# Designing a minibinder against a Bacillota carboxymuconolactone decarboxylase

One lysine stands out at this site on a Bacillota carboxymuconolactone decarboxylase, a positive charge projecting from a helix beside a hydrophobic patch. Our binder is a 64-residue helical miniprotein. Every structure and binding outcome here comes from prediction, not measurement.

Target sequence: MAITDFSKEYHESMFPGYESKFLETDPEFIEFFYNFAFDEVVKQDNLDDHTRMIAIIATLIGCRGIDEFKAIVPAALNFGVTPVEVKEIVYQSVVYLGIGRVFPFLKIYNFICNICIC

Starting binder: SPPIPFEEQKKIVKEVNRLEALSMKAEALAAGSGSGDIIAKADELLQEDVLDRRADEIVHNAAA

Predicted starting complex, target first:
């Protein structure tokens, strides 16, 4: 199977100019993942892109995906998620995850703001 | 504002990692004795080749 045009366009919107190095080593996995995540799931279209990115950010906080958070937040800005919204997501997660788990994400958010001039 | 291209996203992650390592070093210095291994780790993470390699790995894994 091949990566669909829709999946390529959606992924380009998140990461403009990205060229995957995993297509050389794991082409079947990448093709499946892209076509599921960035075509089939997105085409359900019950979440707009802004809301979808908010859900992804919250999921990463919940699963301790701090390196992924560092990369995904800038991509979320490309879909119109604002820095204030990201901060509120981090704040809201405290009551479910505890302050000790969430503080590293707040610290990373503040670093992102210093660089992106939030 | 214009979309943030992948190469700029990588620069952002590199600088986030730099600030994280500087913060780790500053906290270890403030904590006093017993922090020498943390300071050494922070200095390792601040090396340019390490910053470049870690940022590249993080963005490619996230974008994969």
């Amino acid at each position: 199977m091949a990566i669909t045009d829709f999946s390529k366009e959606y992924h380009e919107s998140m990461f403009p100019g990205y060229e995957s190095k995993f297509l050389e080593t794991d082409p079947e996995f990448i093709e499946f993942f892209y076509n599921f995540a960035f075509d089939e799931v997105v085409k359900q279209d019950n979440l707009d892109d802004h809301t979808r990115m908010i859900a992804i950010i919250a999921t990463l906080i919940g699963c301790r995906g701090i390196d992924e958070f560092k990369a995904i937040v800038p991509a979320a800005l490309n879909f119109g998620v604002t820095p204030v919204e990201v901060k509120e997501i981090v704040y809201q997660s405290v009551v479910y995850l505890g302050i000790g788990r969430v503080f590293p994400f707040l610290k990373i958010y503040n670093f992102i703001c210093n660089i992106c001039i939030c | 504002s214009p979309p943030i291209p992948f190469e700029e996203q990588k620069k952002i992650v590199k600088e986030v990692n730099r600030l994280e390592a500087l913060s780790m070093k500053a906290e270890a210095l403030a904590a006093g004795s017993g922090s020498g291994d943390i300071i050494a780790k922070a200095d390792e993470l601040l090396q340019e080749d390490v910053l470049d390699r870690r940022a590249d790995e993080i963005v490619h894994n996230a974008a994969a």

The lysine is the target's K70. The binder's first helix runs past it and over the target's I108, F111, I112 and I115, while its third helix and tail meet the target loop from F15 to K21. Each mutant is compared with the baseline, the best design so far.

## 1. I38L

The binder's I38, in helix 2, makes no persistent contact with the target. I38L is predicted to preserve affinity. Leucine makes no lasting contact either, so the interface probably never senses the swap. The baseline stands.

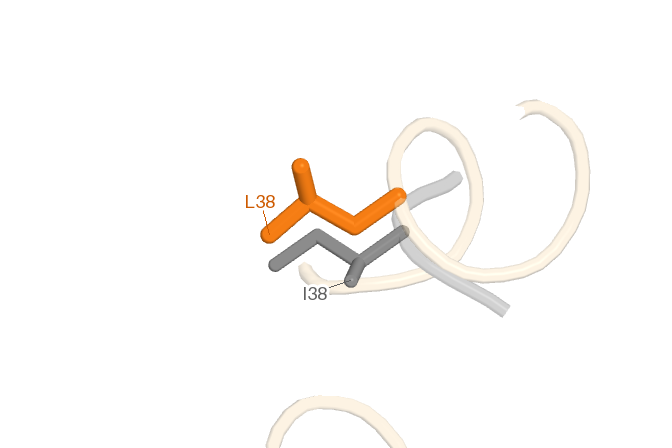
I38L, with no target residue near enough to draw; close-ups show the old side chain in gray, the new in orange and target residues in blue. Throughout, dashed lines are the polar contacts of just the one model drawn; a bond that most other predictions lack is treated as absent in the text.

## 2. V13M

V13, in the binder's first helix, rests against the target's K70 and A71. Modeling suggests that with V13M the binder gains a great deal of affinity. Methionine touches the same two residues, but its longer, flexible chain may fit better along the lysine's hydrocarbon stem, and it suits a helix better than valine does. V13M joins the baseline.

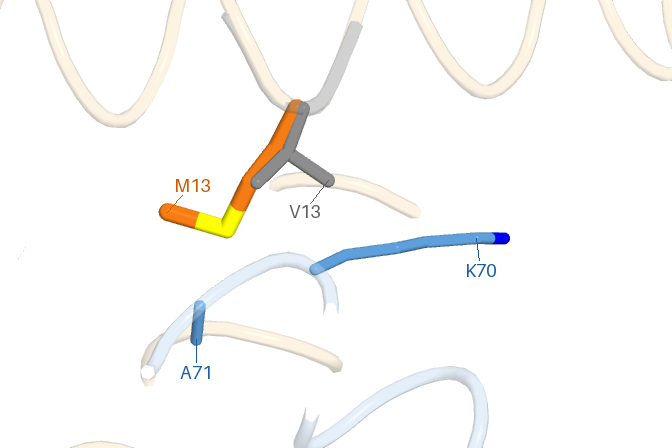
V13M with the target's K70 and A71.

## 3. Q9F

The binder's Q9, a turn earlier, hydrogen-bonds to the backbone of the target's M14 and lies against F15. With Q9F, binding would probably be compromised. The ring keeps F15 and reaches P74 and A75, but loses the hydrogen bond. A bulky aromatic may suit this spot less well than a slender amide, and Q9 stays.

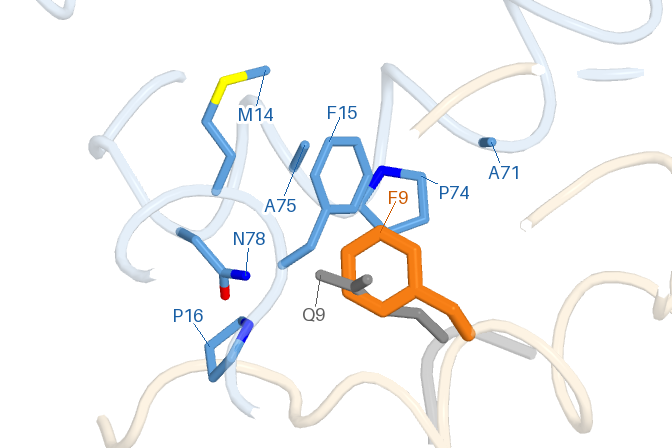
Q9F among the target's M14, F15, P74 and A75.

## 4. Q9L

Q9L puts a branched aliphatic group in place of the same glutamine, which contacts the target's M14 and F15. The predicted effect is strongly unfavorable. Leucine touches F15 and P74 but offers the M14 backbone no polar partner, and the binder's S23 loses its hydrogen bond to the target's K107. The branched shape may fit poorly too. We keep glutamine.

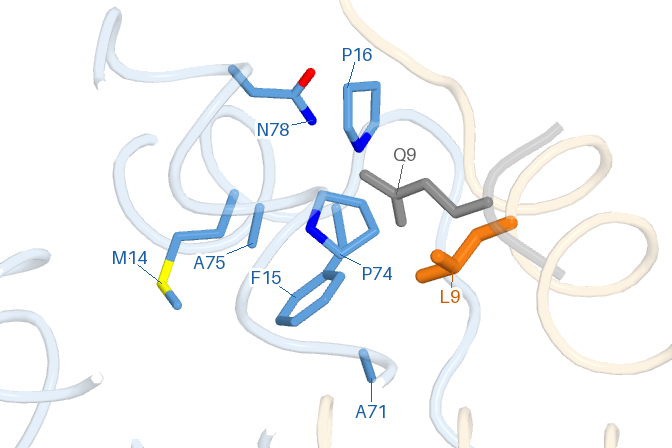
Q9L beside the target's M14, F15 and P74.

## 5. F6T

Near the start of helix 1, the binder's F6 leans on the target's Y18 and makes a backbone hydrogen bond with P16. The computed effect of F6T on binding is negative. Threonine keeps both contacts and adds hydrogen bonds to the backbone of F15 and P16, though the binder's Q9 slips off F15. The new bonds apparently cannot replace a broad aromatic surface, so F6 remains.

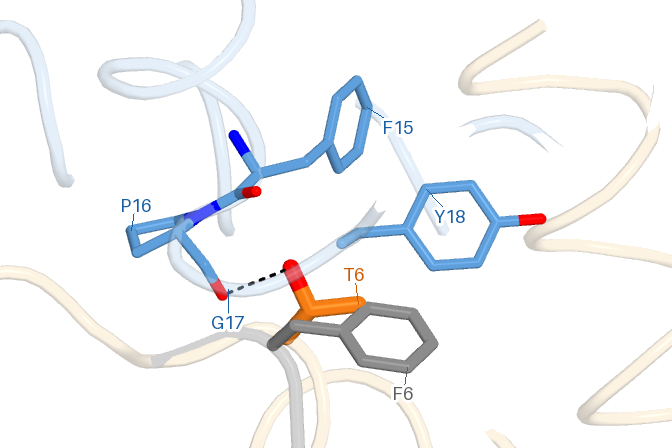
F6T against the target loop from F15 to Y18.

## 6. I4V

I4, in the binder's N-terminal loop, covers the target's P74 and L77, and its backbone hydrogen-bonds to N78. Once I4V is made, the binder is expected to grip more loosely than the baseline. The backbone bond survives, but both packing contacts go. Valine, one carbon shorter, seems unable to reach, and isoleucine stays.

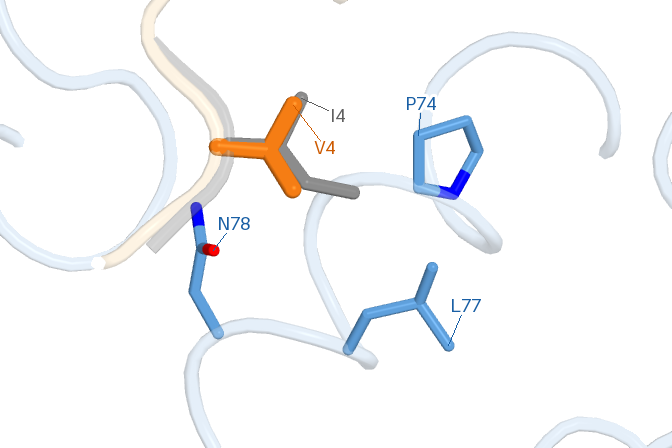
I4V near the target's P74, L77 and N78.

## 7. L19F

The binder's L19, in helix 1, sits on the target's F111 and I115. L19F is predicted to leave affinity about where it is. Phenylalanine keeps F111 and trades I115 for I108, plausibly an even exchange within one hydrophobic patch. The baseline keeps leucine.

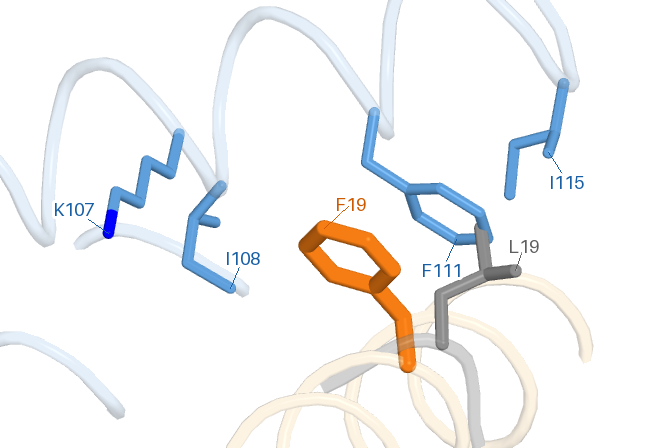
L19F over the target's I108, F111 and I115.

## 8. Q9Y

Q9Y offers a ring with a hydroxyl where the binder's glutamine meets the target's M14 backbone and F15. In the model, the binder loses affinity. Yet tyrosine keeps the M14 bond, adds hydrogen bonds to N78 and the A75 backbone, and packs against F15, P74 and A75. These contacts do not explain the loss, though they suggest that bonding to M14 is not enough by itself. Q9 is retained.

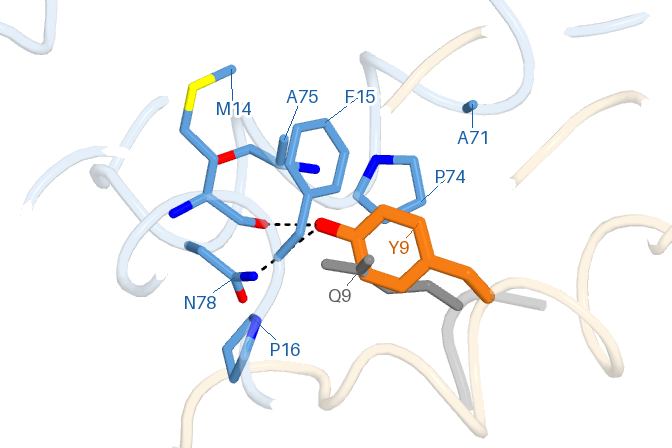
Q9Y with the target's M14, F15, P74, A75 and N78.

## 9. P3A

P3, in the binder's N-terminal loop, touches the target's N78. With P3A, binding would probably be unchanged. Alanine makes the same contact, so the proline ring appears dispensable. With nothing gained, the baseline holds.

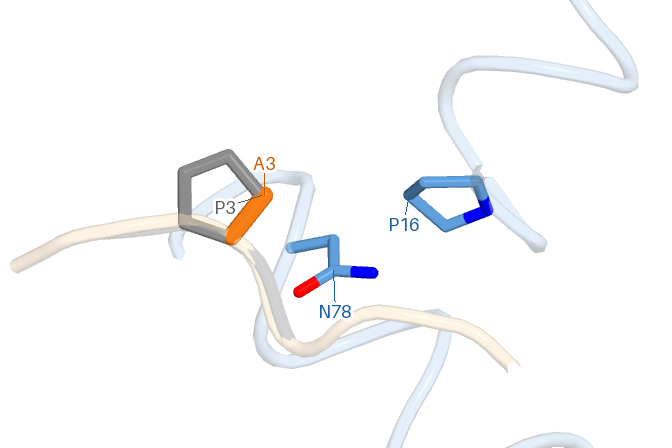
P3A near the target's P16 and N78.

## 10. N17D

The binder's N17, midway along helix 1, hydrogen-bonds to the target's K70. N17D comes out as strongly unfavorable for predicted binding, even though aspartate forms a salt bridge with that lysine. The binder's E20 already pairs with K70, and the target's D67 is nearby, so another carboxylate may crowd like charges and be costly to strip of water. Asparagine stays.

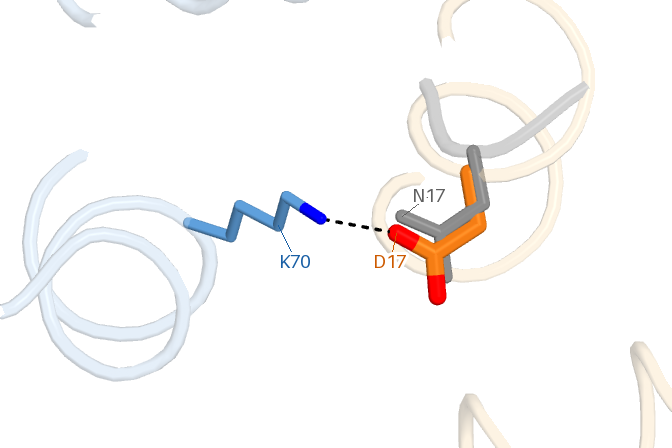
N17D with the target's K70.

## 11. E20K

E20, a turn further along the binder's helix, forms a salt bridge with the target's K70 and lies against I108 and F111. The modeled effect of E20K is severely negative. The mutant cannot be placed on the target with confidence, so its contacts are unknown. Most likely, reversing the charge turns attraction to K70 into repulsion. We keep E20.

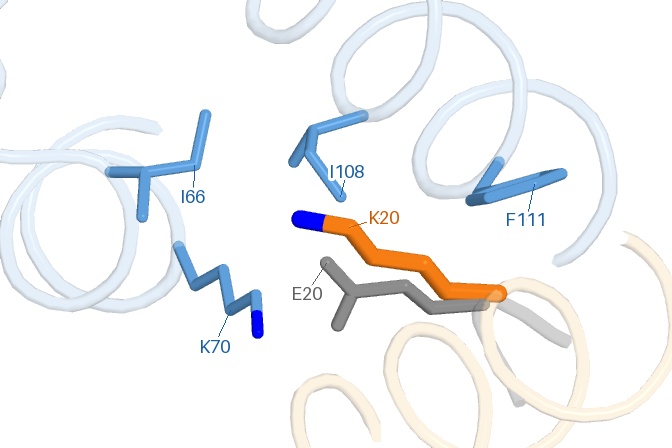
E20K laid onto the earlier design's pose, with the target's I66, K70, I108 and F111.

## 12. P5T

The binder's P5, just ahead of helix 1, only grazes the target's P16. With P5T, the binder is expected to hold on more tightly than the baseline. Threonine is just as peripheral, so its own contacts do not explain the gain. It may cap the helix or relax the loop. Elsewhere, contacts come and go: the binder's F6 regains packing on the target's F15, for instance, while its P3 leaves N78. P5T joins V13M in the baseline.

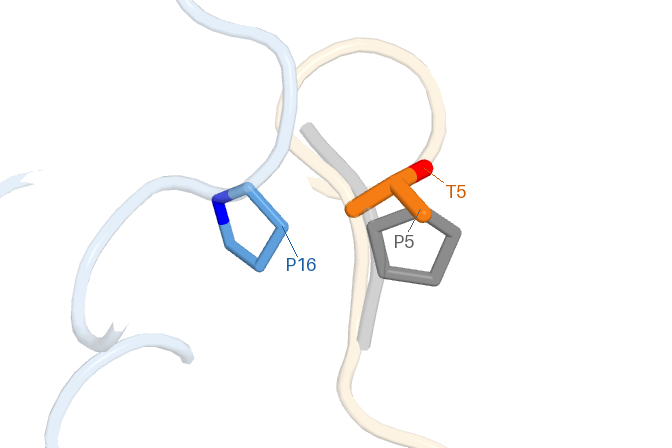
P5T beside the target's P16.

## 13. H60K

In helix 3, the binder's H60 packs against the target's Y18 and K21 and makes a backbone hydrogen bond to Y18. H60K is predicted to reduce affinity sharply. Lysine touches K21 and F22 but gives up Y18, as does the backbone of the binder's A64. Losing the ring while placing a positive charge near K21 probably unsettles this end of the interface. Histidine stays.

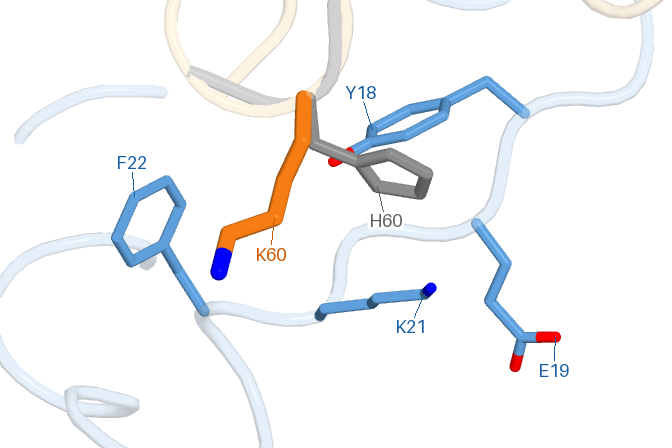
H60K among the target's Y18, E19, K21 and F22.

## 14. Q9M

Q9M gives the binder an unbranched, nonpolar side chain in place of the glutamine that contacts the target's M14 backbone and F15. Modeling indicates a loss of affinity. Methionine packs against F15, P74 and A75 without the hydrogen bond, and the binder's F6 comes off F15. Glutamine's combination of slim shape and polar tip seems to be what fits, and it remains.

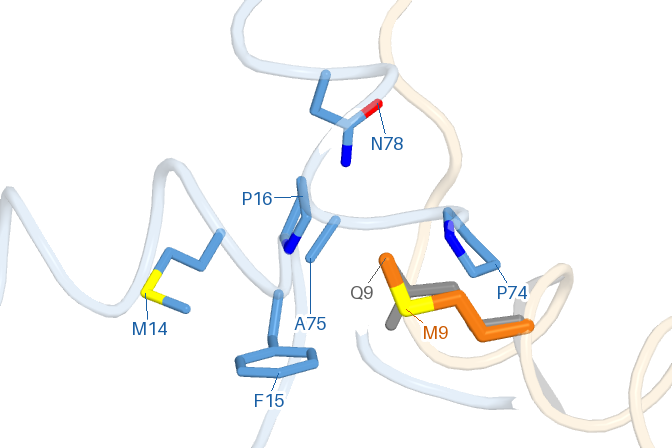
Q9M with the target's M14, F15, P74 and A75.

## 15. F6V

In the current baseline, the binder's F6 lies against the target's F15 and Y18 and shares a backbone hydrogen bond with P16. F6V would probably weaken binding. Valine keeps that bond and touches the whole stretch from F15 to Y18, but the binder's Q9 leaves F15 and its H60 stops packing against Y18. As with threonine, a small branched side chain seems a poor stand-in for the ring. F6 is kept.

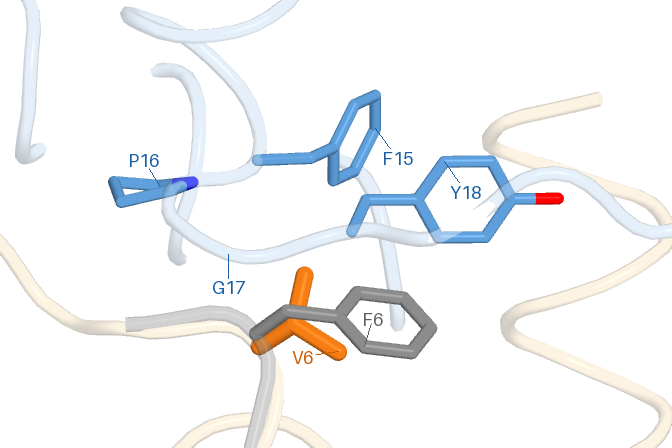
F6V along the target's F15, P16, G17 and Y18.

## 16. I38L

I38L is now tried on the baseline carrying V13M and P5T, where the binder's I38 still has no stable contact with the target. The predicted effect is neutral. Leucine again stays clear of the interface, and the baseline is unchanged.

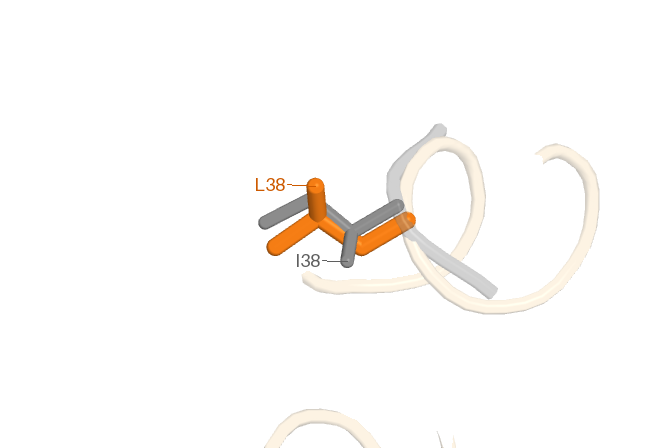
I38L, with no target residue close enough to be drawn.

## What this target wants from a binder

The best design carries V13M and P5T. It is predicted to bind far better than the starting design, with a confidently modeled interface.

Final binder: SPPITFEEQKKIMKEVNRLEALSMKAEALAAGSGSGDIIAKADELLQEDVLDRRADEIVHNAAA

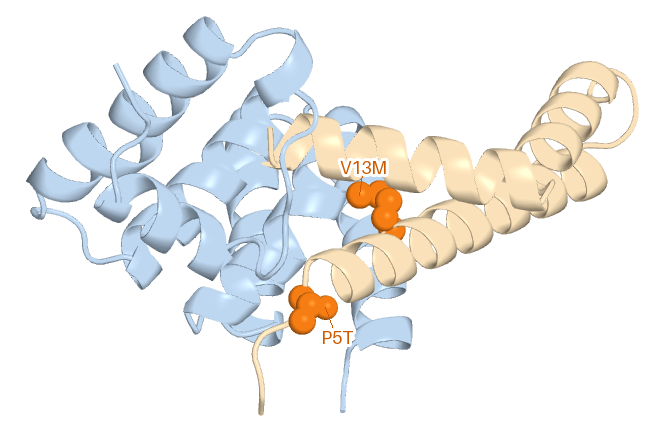
The final complex, with the target in pale blue, the binder in pale orange and the side chains that differ from the start as orange spheres.

Around the target's K70, the predictions favor methionine at binder position 13, a neutral amide at 17 and glutamate at 20. A second acid at 17 or a positive charge at 20 is to be avoided.

The target's hydrophobic patch is covered by the binder's I12, V16 and L19. Only position 19 was varied, and it accepts leucine or phenylalanine. The binder's salt bridges from E27 to the target's K107 and from D56 to K21 are also untested.

Against the target's loop, the models prefer an aromatic ring at binder position 6, glutamine at 9 and histidine over lysine at 60. They disfavor small branched residues at 6, and aromatic or nonpolar replacements at 9, even when these add contacts.

In the binder's N-terminal loop, the predictions favor isoleucine's reach toward the target's P74 and L77 at position 4, and threonine over proline at 5. Positions 3 and 38 are indifferent to the substitutions tried.